Scientist: The target is a DUF2845 domain-containing protein from Mucilaginibacter: MKKYFFSTLMLLLVMASVASAQTKIDKYCQVLVGNNNYTLYLKKSSAKISFGDRKELFAPKDTTIFQQLKKVNSLTTETDVLNYMSQLGWSVVNIHAITNKWEVIYFKKEFDRSEFAQ

The starting minibinder is: MKVVEEIKKEYEKMDENTTVQDLKKLYRLAEEAEKQIDSKKQPKLYKYANYALDYVERNIITHDFNGEPIDVEGIKIVTKKFLKEAAKQ

Modelled complex:
């Protein structure tokens, strides 16, 4: 009787700890980066960020995050994109080449679930 | 070159209703034209073909990525420069 009580209590404490650790969620975005050696007639940013088409899948409660992240669109080099996104806490997951001049960089950041409306 | 006449036809059709599919056709034609140009004998023509290729590619990719509007005016500028140089040959 007493042995099962202590074992059950320890199992409940472990289960509660595991449940509380699942309050985190990963969010993703993409940054298109291209060669911008076409300064001869057009000065355009080479970077474009995407949060996906379904707004409910990326719905932060603090919408100023979009303003911060969209500043990446003014950057013209891959290294500047990497460093800026790293400064904001985003990590590179993968880089996918589209052509020899264009690539998509996949970024991830961990958030508390409470930061998102779901 | 026969491909130049096809490029000219695409150029003349371009307006605010130009689609990504129209750009993909223009890209294939410009790529074909670039392959037929000897860059040592016709360096300007080769350069302007490359400018058209690269700017058309940019518009296809940015449009497909996040729906960026096609810059028809910019594409017409680069394509016209190519066509004008081709007419001097």
């Amino acid at each position: 009787m007493k042995k099962y009580f202590f074992s059950t209590l320890m199992l409940l404490l472990v289960m509660a700890s595991v449940a509380s650790a699942q309050t985190k969620i990963d969010k993703y975005c993409q940054v298109l980066v291209g060669n911008n050696n076409y300064t001869l007639y057009l000065k355009k940013s080479s970077a474009k960020i995407s949060f996906g088409d379904r707004k409910e899948l990326f719905a932060p409660k603090d919408t100023t995050i979009f303003q911060q992240l969209k500043k990446v669109n003014s950057l013209t080099t891959e290294t500047d994109v990497l460093n800026y996104m790293s400064q904001l806490g985003w990590s590179v997951v993968n880089i996918h080449a589209i052509t020899n001049k264009w690539e998509v960089i996949y970024f991830k950041k961990e958030f508390d679930r409470s930061e998102f409306a779901q | 070159m026969k491909v130049v006449e096809e490029i000219k036809k695409e150029y003349e059709k371009m307006d605010e209703n130009t689609t990504v599919q129209d750009l993909k056709k223009l890209y294939r034609l410009a790529e074909e034209a670039e392959k037929q140009i000897d860059s040592k004998k016709q360096p300007k023509l080769y350069k302007y073909a490359n400018y058209a290729l690269d700017y058309v590619e940019r518009n296809i990719i940015t449009h497909d990525f996040n729906g960026e509007p096609i810059d028809v005016e910019g594409i017409k500028i680069v394509t016209k420069k190519f066509l004008k140089e081709a007419a001097k040959q």

All structures and binding effects here are computed predictions, not measurements.

In the first round, which way do the binder changes Asp54Asn and Asp71Phe shift affinity?

Colleague: Neither way; affinity is likely about the same, so the start remains the current lead. Position 54 trades its salt bridge to target Lys101 for a hydrogen bond, which may be an adequate substitute. Position 71 has no lasting contact in either form.

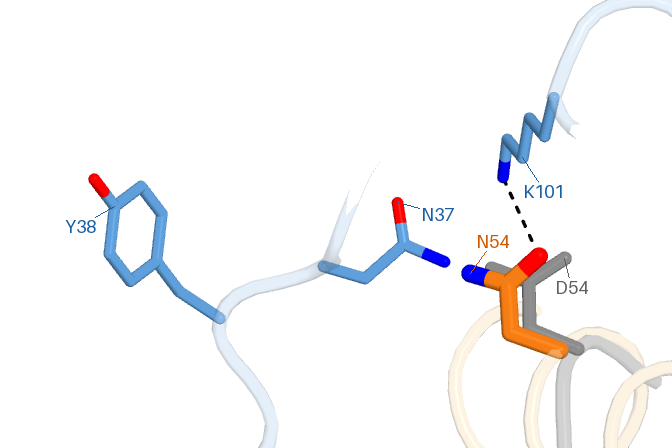
Asp54Asn near target Tyr38 and Lys101, with the old side chain gray, the new one orange and target residues blue. The close-ups each come from a single predicted structure, whose polar contacts are dashed; the description keeps to bonds found in a majority of the models.

Scientist: Are Arg58Glu and Glu68Met likely to make the binder stickier?

Colleague: No, likely far less sticky. Arg58 lay against target Trp102, and Glu68 formed a salt bridge with target Lys48. Losing these may matter, but the variant cannot be placed reliably, so its contacts are unknown.

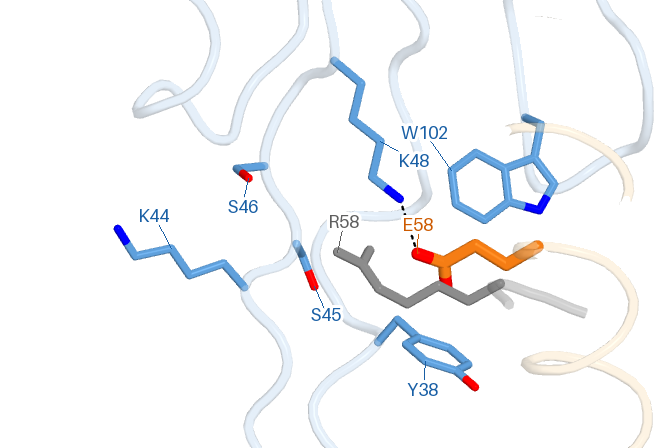
Arg58Glu with target Ser45, Lys48 and Trp102.

Scientist: Might Glu57Ser with Arg58Asp bind more poorly?

Colleague: Yes, poorer binding is expected. Asp58 keeps contact with target Trp102 and pairs with target Lys101, but the shorter Ser57 lets go of Trp102, and binder Glu68 loses its salt bridge. The losses seem to outweigh the gains.

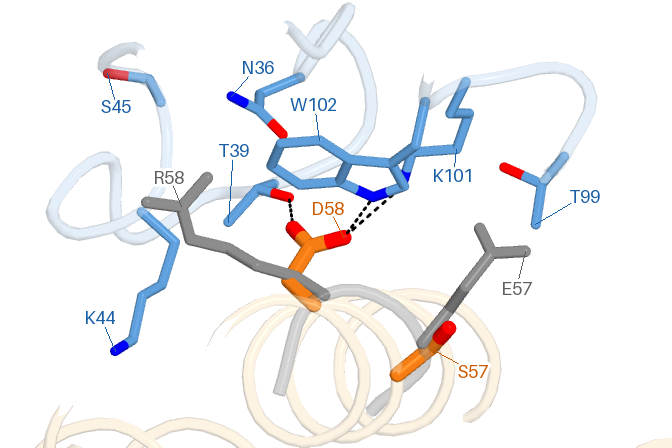
Glu57Ser and Arg58Asp with target Lys44, Lys101 and Trp102.

Scientist: Does it bind better with Tyr55Arg and Asn66Gln?

Colleague: No, predicted binding is worse. Tyr55 rested on target Tyr41 and Leu42, whereas Arg55 sits near target Lys44, which may repel it. Gln66 hydrogen-bonds to the target backbone, but the binder shifts and its Phe65 leaves target Gln30 and Leu32.

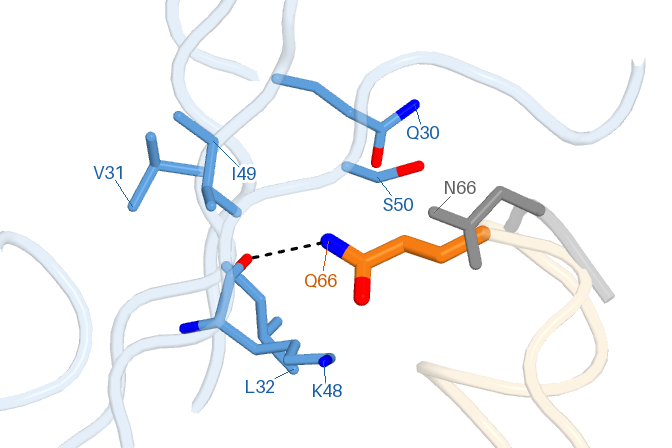
Asn66Gln near target Lys48 and Ser50, with the old binder overlaid on the new pose.

Scientist: Can I order Phe65His with Asn66Arg without worrying about losing binding?

Colleague: No, binding likely drops sharply. Phe65, on the binder's third helix, covers a patch of target strands that includes Leu32, Ile49 and Val104. The smaller, more polar histidine only grazes target Ile98 in a shifted pose. Arg66's new hydrogen bonds to the target backbone apparently cannot compensate.

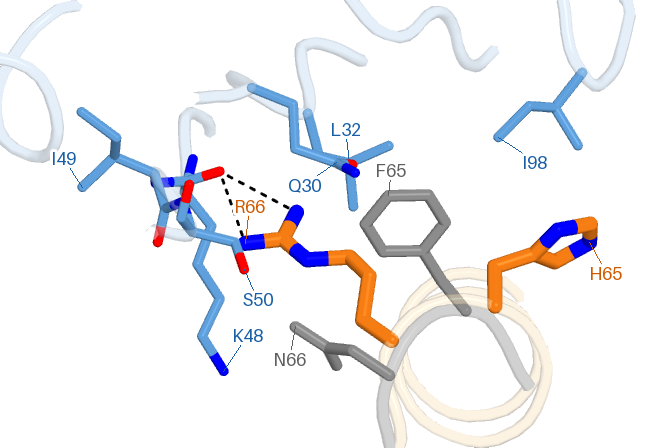
Phe65His and Asn66Arg near target Leu32, Lys48 and Ile98, with the old binder overlaid on the new pose.

Scientist: Where do Asp54Gly and Phe65His send affinity?

Colleague: Downward, likely a long way. They remove both the salt bridge to target Lys101 and the phenyl ring on the strands, and glycine may loosen the helix. No dependable pose emerges to show what replaces those contacts.

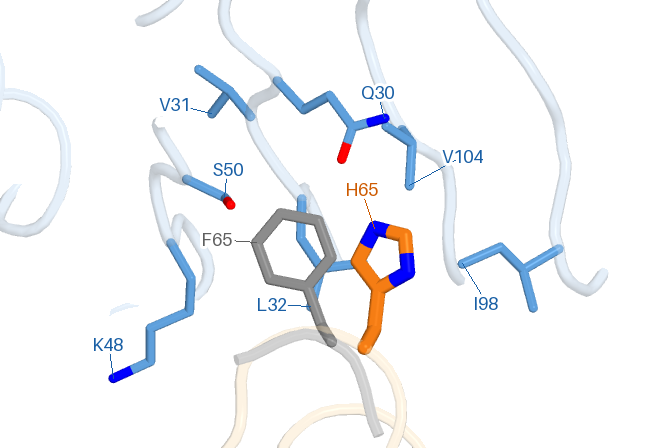
Phe65His near target Leu32 and Val104, with the variant overlaid on the earlier pose.

Scientist: Would Ile61Leu and Phe65Thr make it stickier?

Colleague: No, likely much less sticky. The binder shifts, and Leu61 keeps target Ile98 and Trp102 but loses Leu32. Thr65 merely brushes target Gln30, probably being too small to cover the phenylalanine's patch.

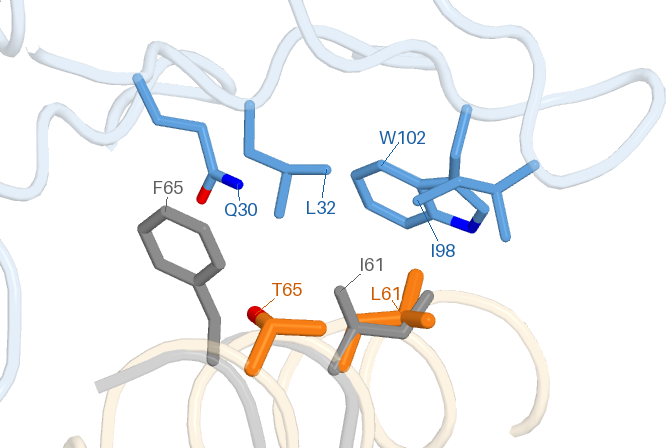
Ile61Leu and Phe65Thr near target Gln30, Leu32 and Trp102, with the old binder overlaid on the new pose.

Scientist: Should I expect poorer binding from Tyr55Glu with Arg58Tyr?

Colleague: No, it should bind better, and it becomes the current lead. Arg58 sat near the like charge of target Lys48. Tyr58 avoids that, keeps target Trp102 and adds Leu40 and Ser45, while Glu55 gives up the old tyrosine's packing. A neutral ring at 58 plausibly suits this partly hydrophobic surface, though neither change is tested alone.

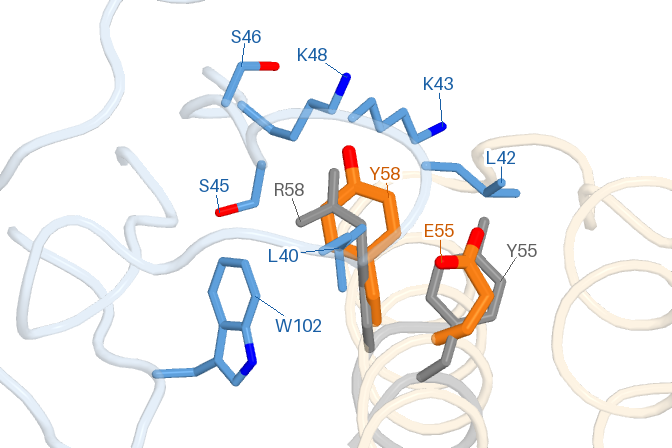
Tyr55Glu and Arg58Tyr with target Leu40, Leu42, Ser45 and Trp102.

Scientist: Does that lead bind better with Asp54Tyr and Glu57Asp?

Colleague: No, it is predicted to bind worse. Tyr54 still touches target Tyr38 and Lys101, but without the aspartate's hydrogen bond and salt bridge. Asp57 swaps packing against target Trp102 for a hydrogen bond. Either change could be responsible.

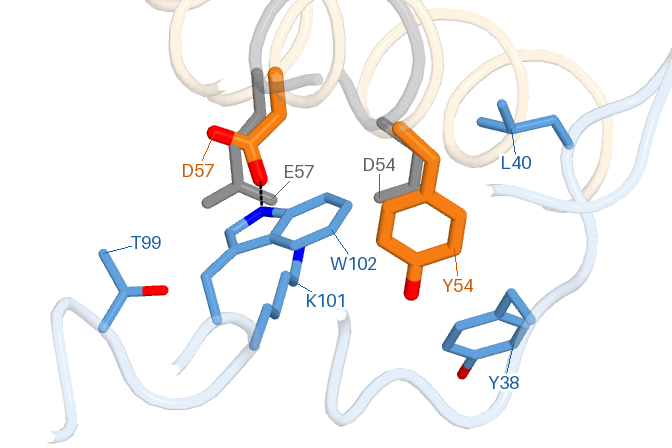
Asp54Tyr and Glu57Asp with target Tyr38, Lys101 and Trp102.

Scientist: Is Glu57Gly safe to order?

Colleague: No, binding likely drops. Glutamate's side chain lies against target Trp102, and glycine has none to offer. That lost contact, perhaps with a floppier helix, could explain it.

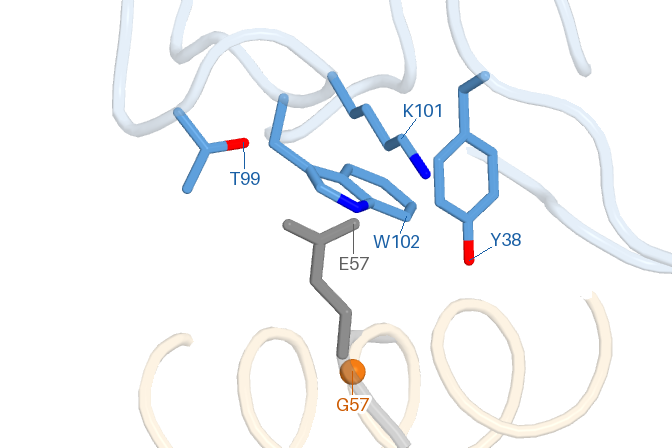
Glu57Gly with target Thr99, Lys101 and Trp102.

Scientist: Which way does Asp54Tyr alone move affinity?

Colleague: Downward; affinity likely falls. The ring reaches target Asn35, Thr39 and Trp102, but forfeits the salt bridge to target Lys101 and the hydrogen bond to Tyr38. Those polar links appear to be worth more than the extra packing.

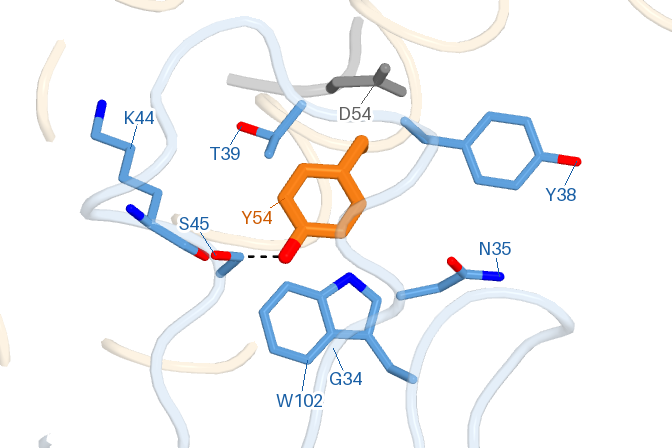
Asp54Tyr with target Asn35, Tyr38, Thr39 and Trp102.

Scientist: Are Asn66Glu and Glu68Pro likely to add stickiness?

Colleague: No, the binder is likely far less sticky. Glu66 settles against target Ser50, but Pro68 loses the glutamate's contact with target Lys48. Proline may also distort the binder loop it occupies.

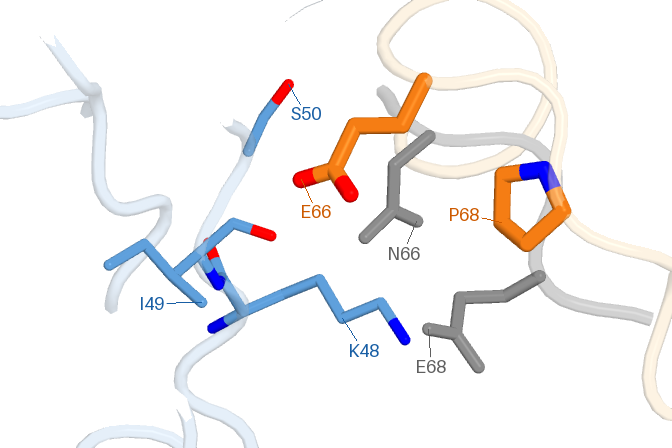
Asn66Glu and Glu68Pro with target Lys48, Ile49 and Ser50.

Scientist: Might Thr62Val with Asn66Tyr weaken binding?

Colleague: Yes, much poorer binding is expected. Val62 loses the threonine's contact with target Lys48. Tyr66 gains packing and backbone hydrogen bonds on the target strands, but binder Phe65 comes off target Gln30 and Leu32, perhaps crowded by its bulkier neighbor.

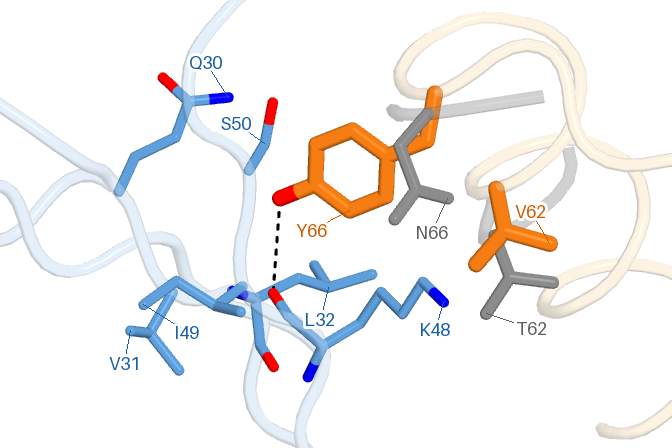
Thr62Val and Asn66Tyr with target Gln30, Leu32, Lys48 and Ser50.

Scientist: Is binding better with Phe65His by itself?

Colleague: No, it is predicted to be far worse. His65 touches target Ile98 and makes a backbone hydrogen bond with target Gln30, but the broad strand packing disappears. This single change suggests that the patch needs a hydrophobic ring.

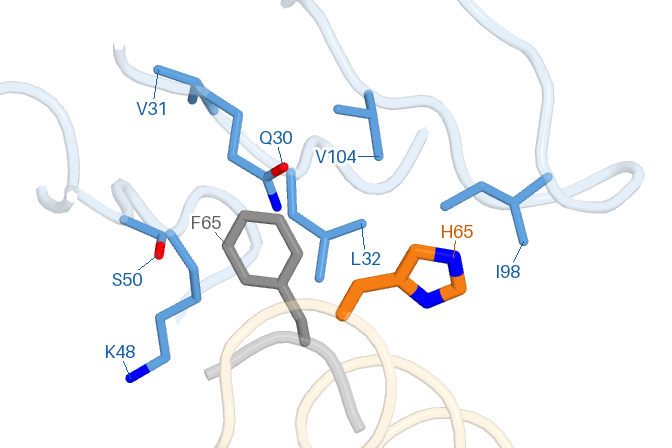
Phe65His with target Gln30, Leu32, Ile98 and Val104.

Scientist: Can I order Asn50Met with Ile61Ala without risking binding?

Colleague: Yes, binding should improve, and this becomes the current lead. Met50 just skims target Lys101, where asparagine made no stable contact. Ala61 releases target Leu32 but keeps Trp102. Binder Tyr27 now hydrogen-bonds to target Asn100, and binder Glu57 to the target backbone at Asn100 and Lys101. The smaller alanine may let the helix settle against that loop, though Met50 could also contribute.

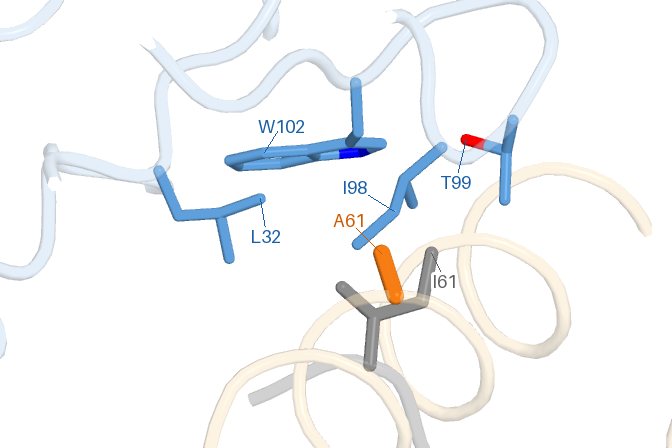
Ile61Ala with target Leu32, Ile98 and Trp102.

Scientist: In which direction do Glu55His and Phe65Tyr shift affinity?

Colleague: Downward, likely steeply. In the current lead, Glu55 has a salt bridge with target Lys43. The changes remove that acid and add a hydroxyl to the ring at 65, where it may fit poorly. The variant's placement is too uncertain to confirm either explanation.

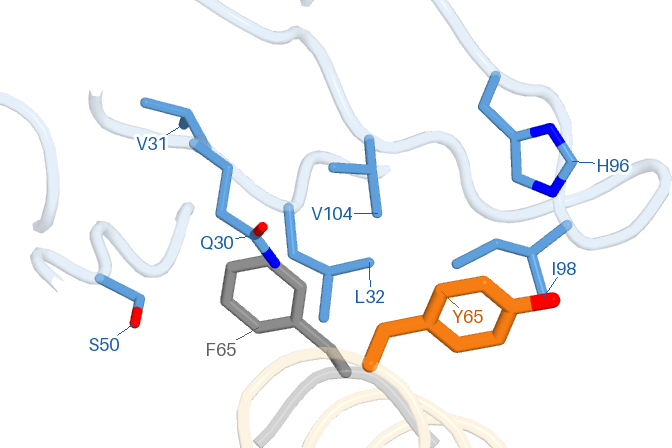
Phe65Tyr with target Gln30, Val31, Leu32 and Val104.

Scientist: Is Asp64Leu likely to make it stickier?

Colleague: Yes, likely stickier, and it becomes the current lead. Aspartate hardly reached target Ile98, whereas leucine rests against it. A hydrophobic partner probably suits that isoleucine better than a charge does.

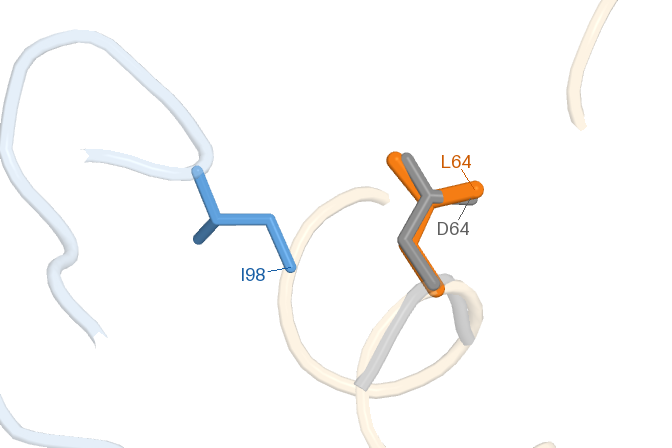
Asp64Leu with target Ile98.

Scientist: Might Arg28Lys bind more poorly?

Colleague: No, binding should be similar, so the current lead stays. Neither side chain at this position on the binder's second helix holds a contact with the target.

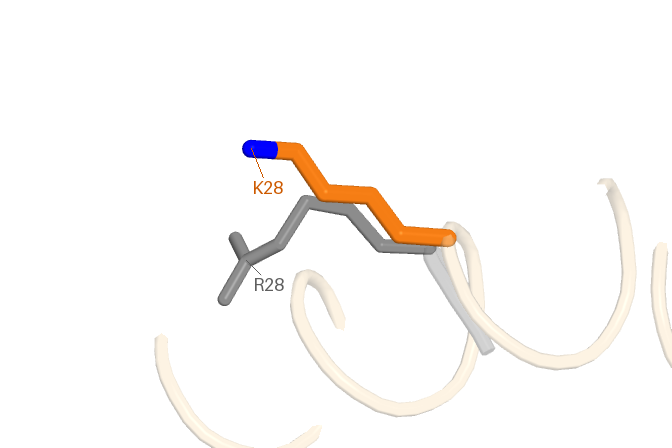
Arg28Lys, with no target residue near enough to draw.

Scientist: Which design is best overall?

Colleague: The one carrying Asn50Met, Tyr55Glu, Arg58Tyr, Ile61Ala and Asp64Leu, which is predicted to bind far better than the start: MKVVEEIKKEYEKMDENTTVQDLKKLYRLAEEAEKQIDSKKQPKLYKYAMYALDEVEYNIATHLFNGEPIDVEGIKIVTKKFLKEAAKQ

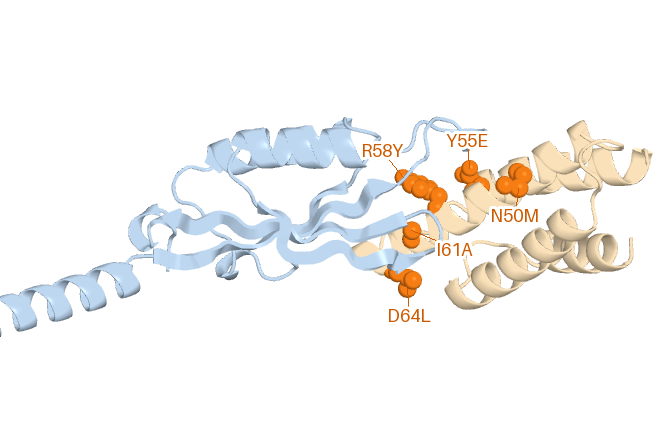
The final complex, with the target pale blue, the binder pale orange and side chains that differ from the start as orange spheres.

Scientist: So what does this target want from a binder?

Colleague: The predictions favor an interface carried by the binder's third helix. The clearest preference is for phenylalanine at 65, on the target strands around Leu32, Ile49 and Val104. Leucine at 64 suits target Ile98. An aromatic at 58 and a small residue at 61 appear to suit target Trp102, although each arrived with another change.

Around that core, they favor a short polar side chain at 54 facing target Lys101, and glutamate at 57 reaching target Trp102 and the adjoining loop. Binder Thr62 and Glu68 meet target Lys48. Binder Tyr51 and Val78 flank target Tyr41, but no round tests them.

They disfavor glycine at 57, tyrosine at 54, and smaller or more polar residues at 65. Every pair of changes that enlarges position 66 also fares worse despite new contacts there, so added contacts appear to be a poor trade when established ones are lost.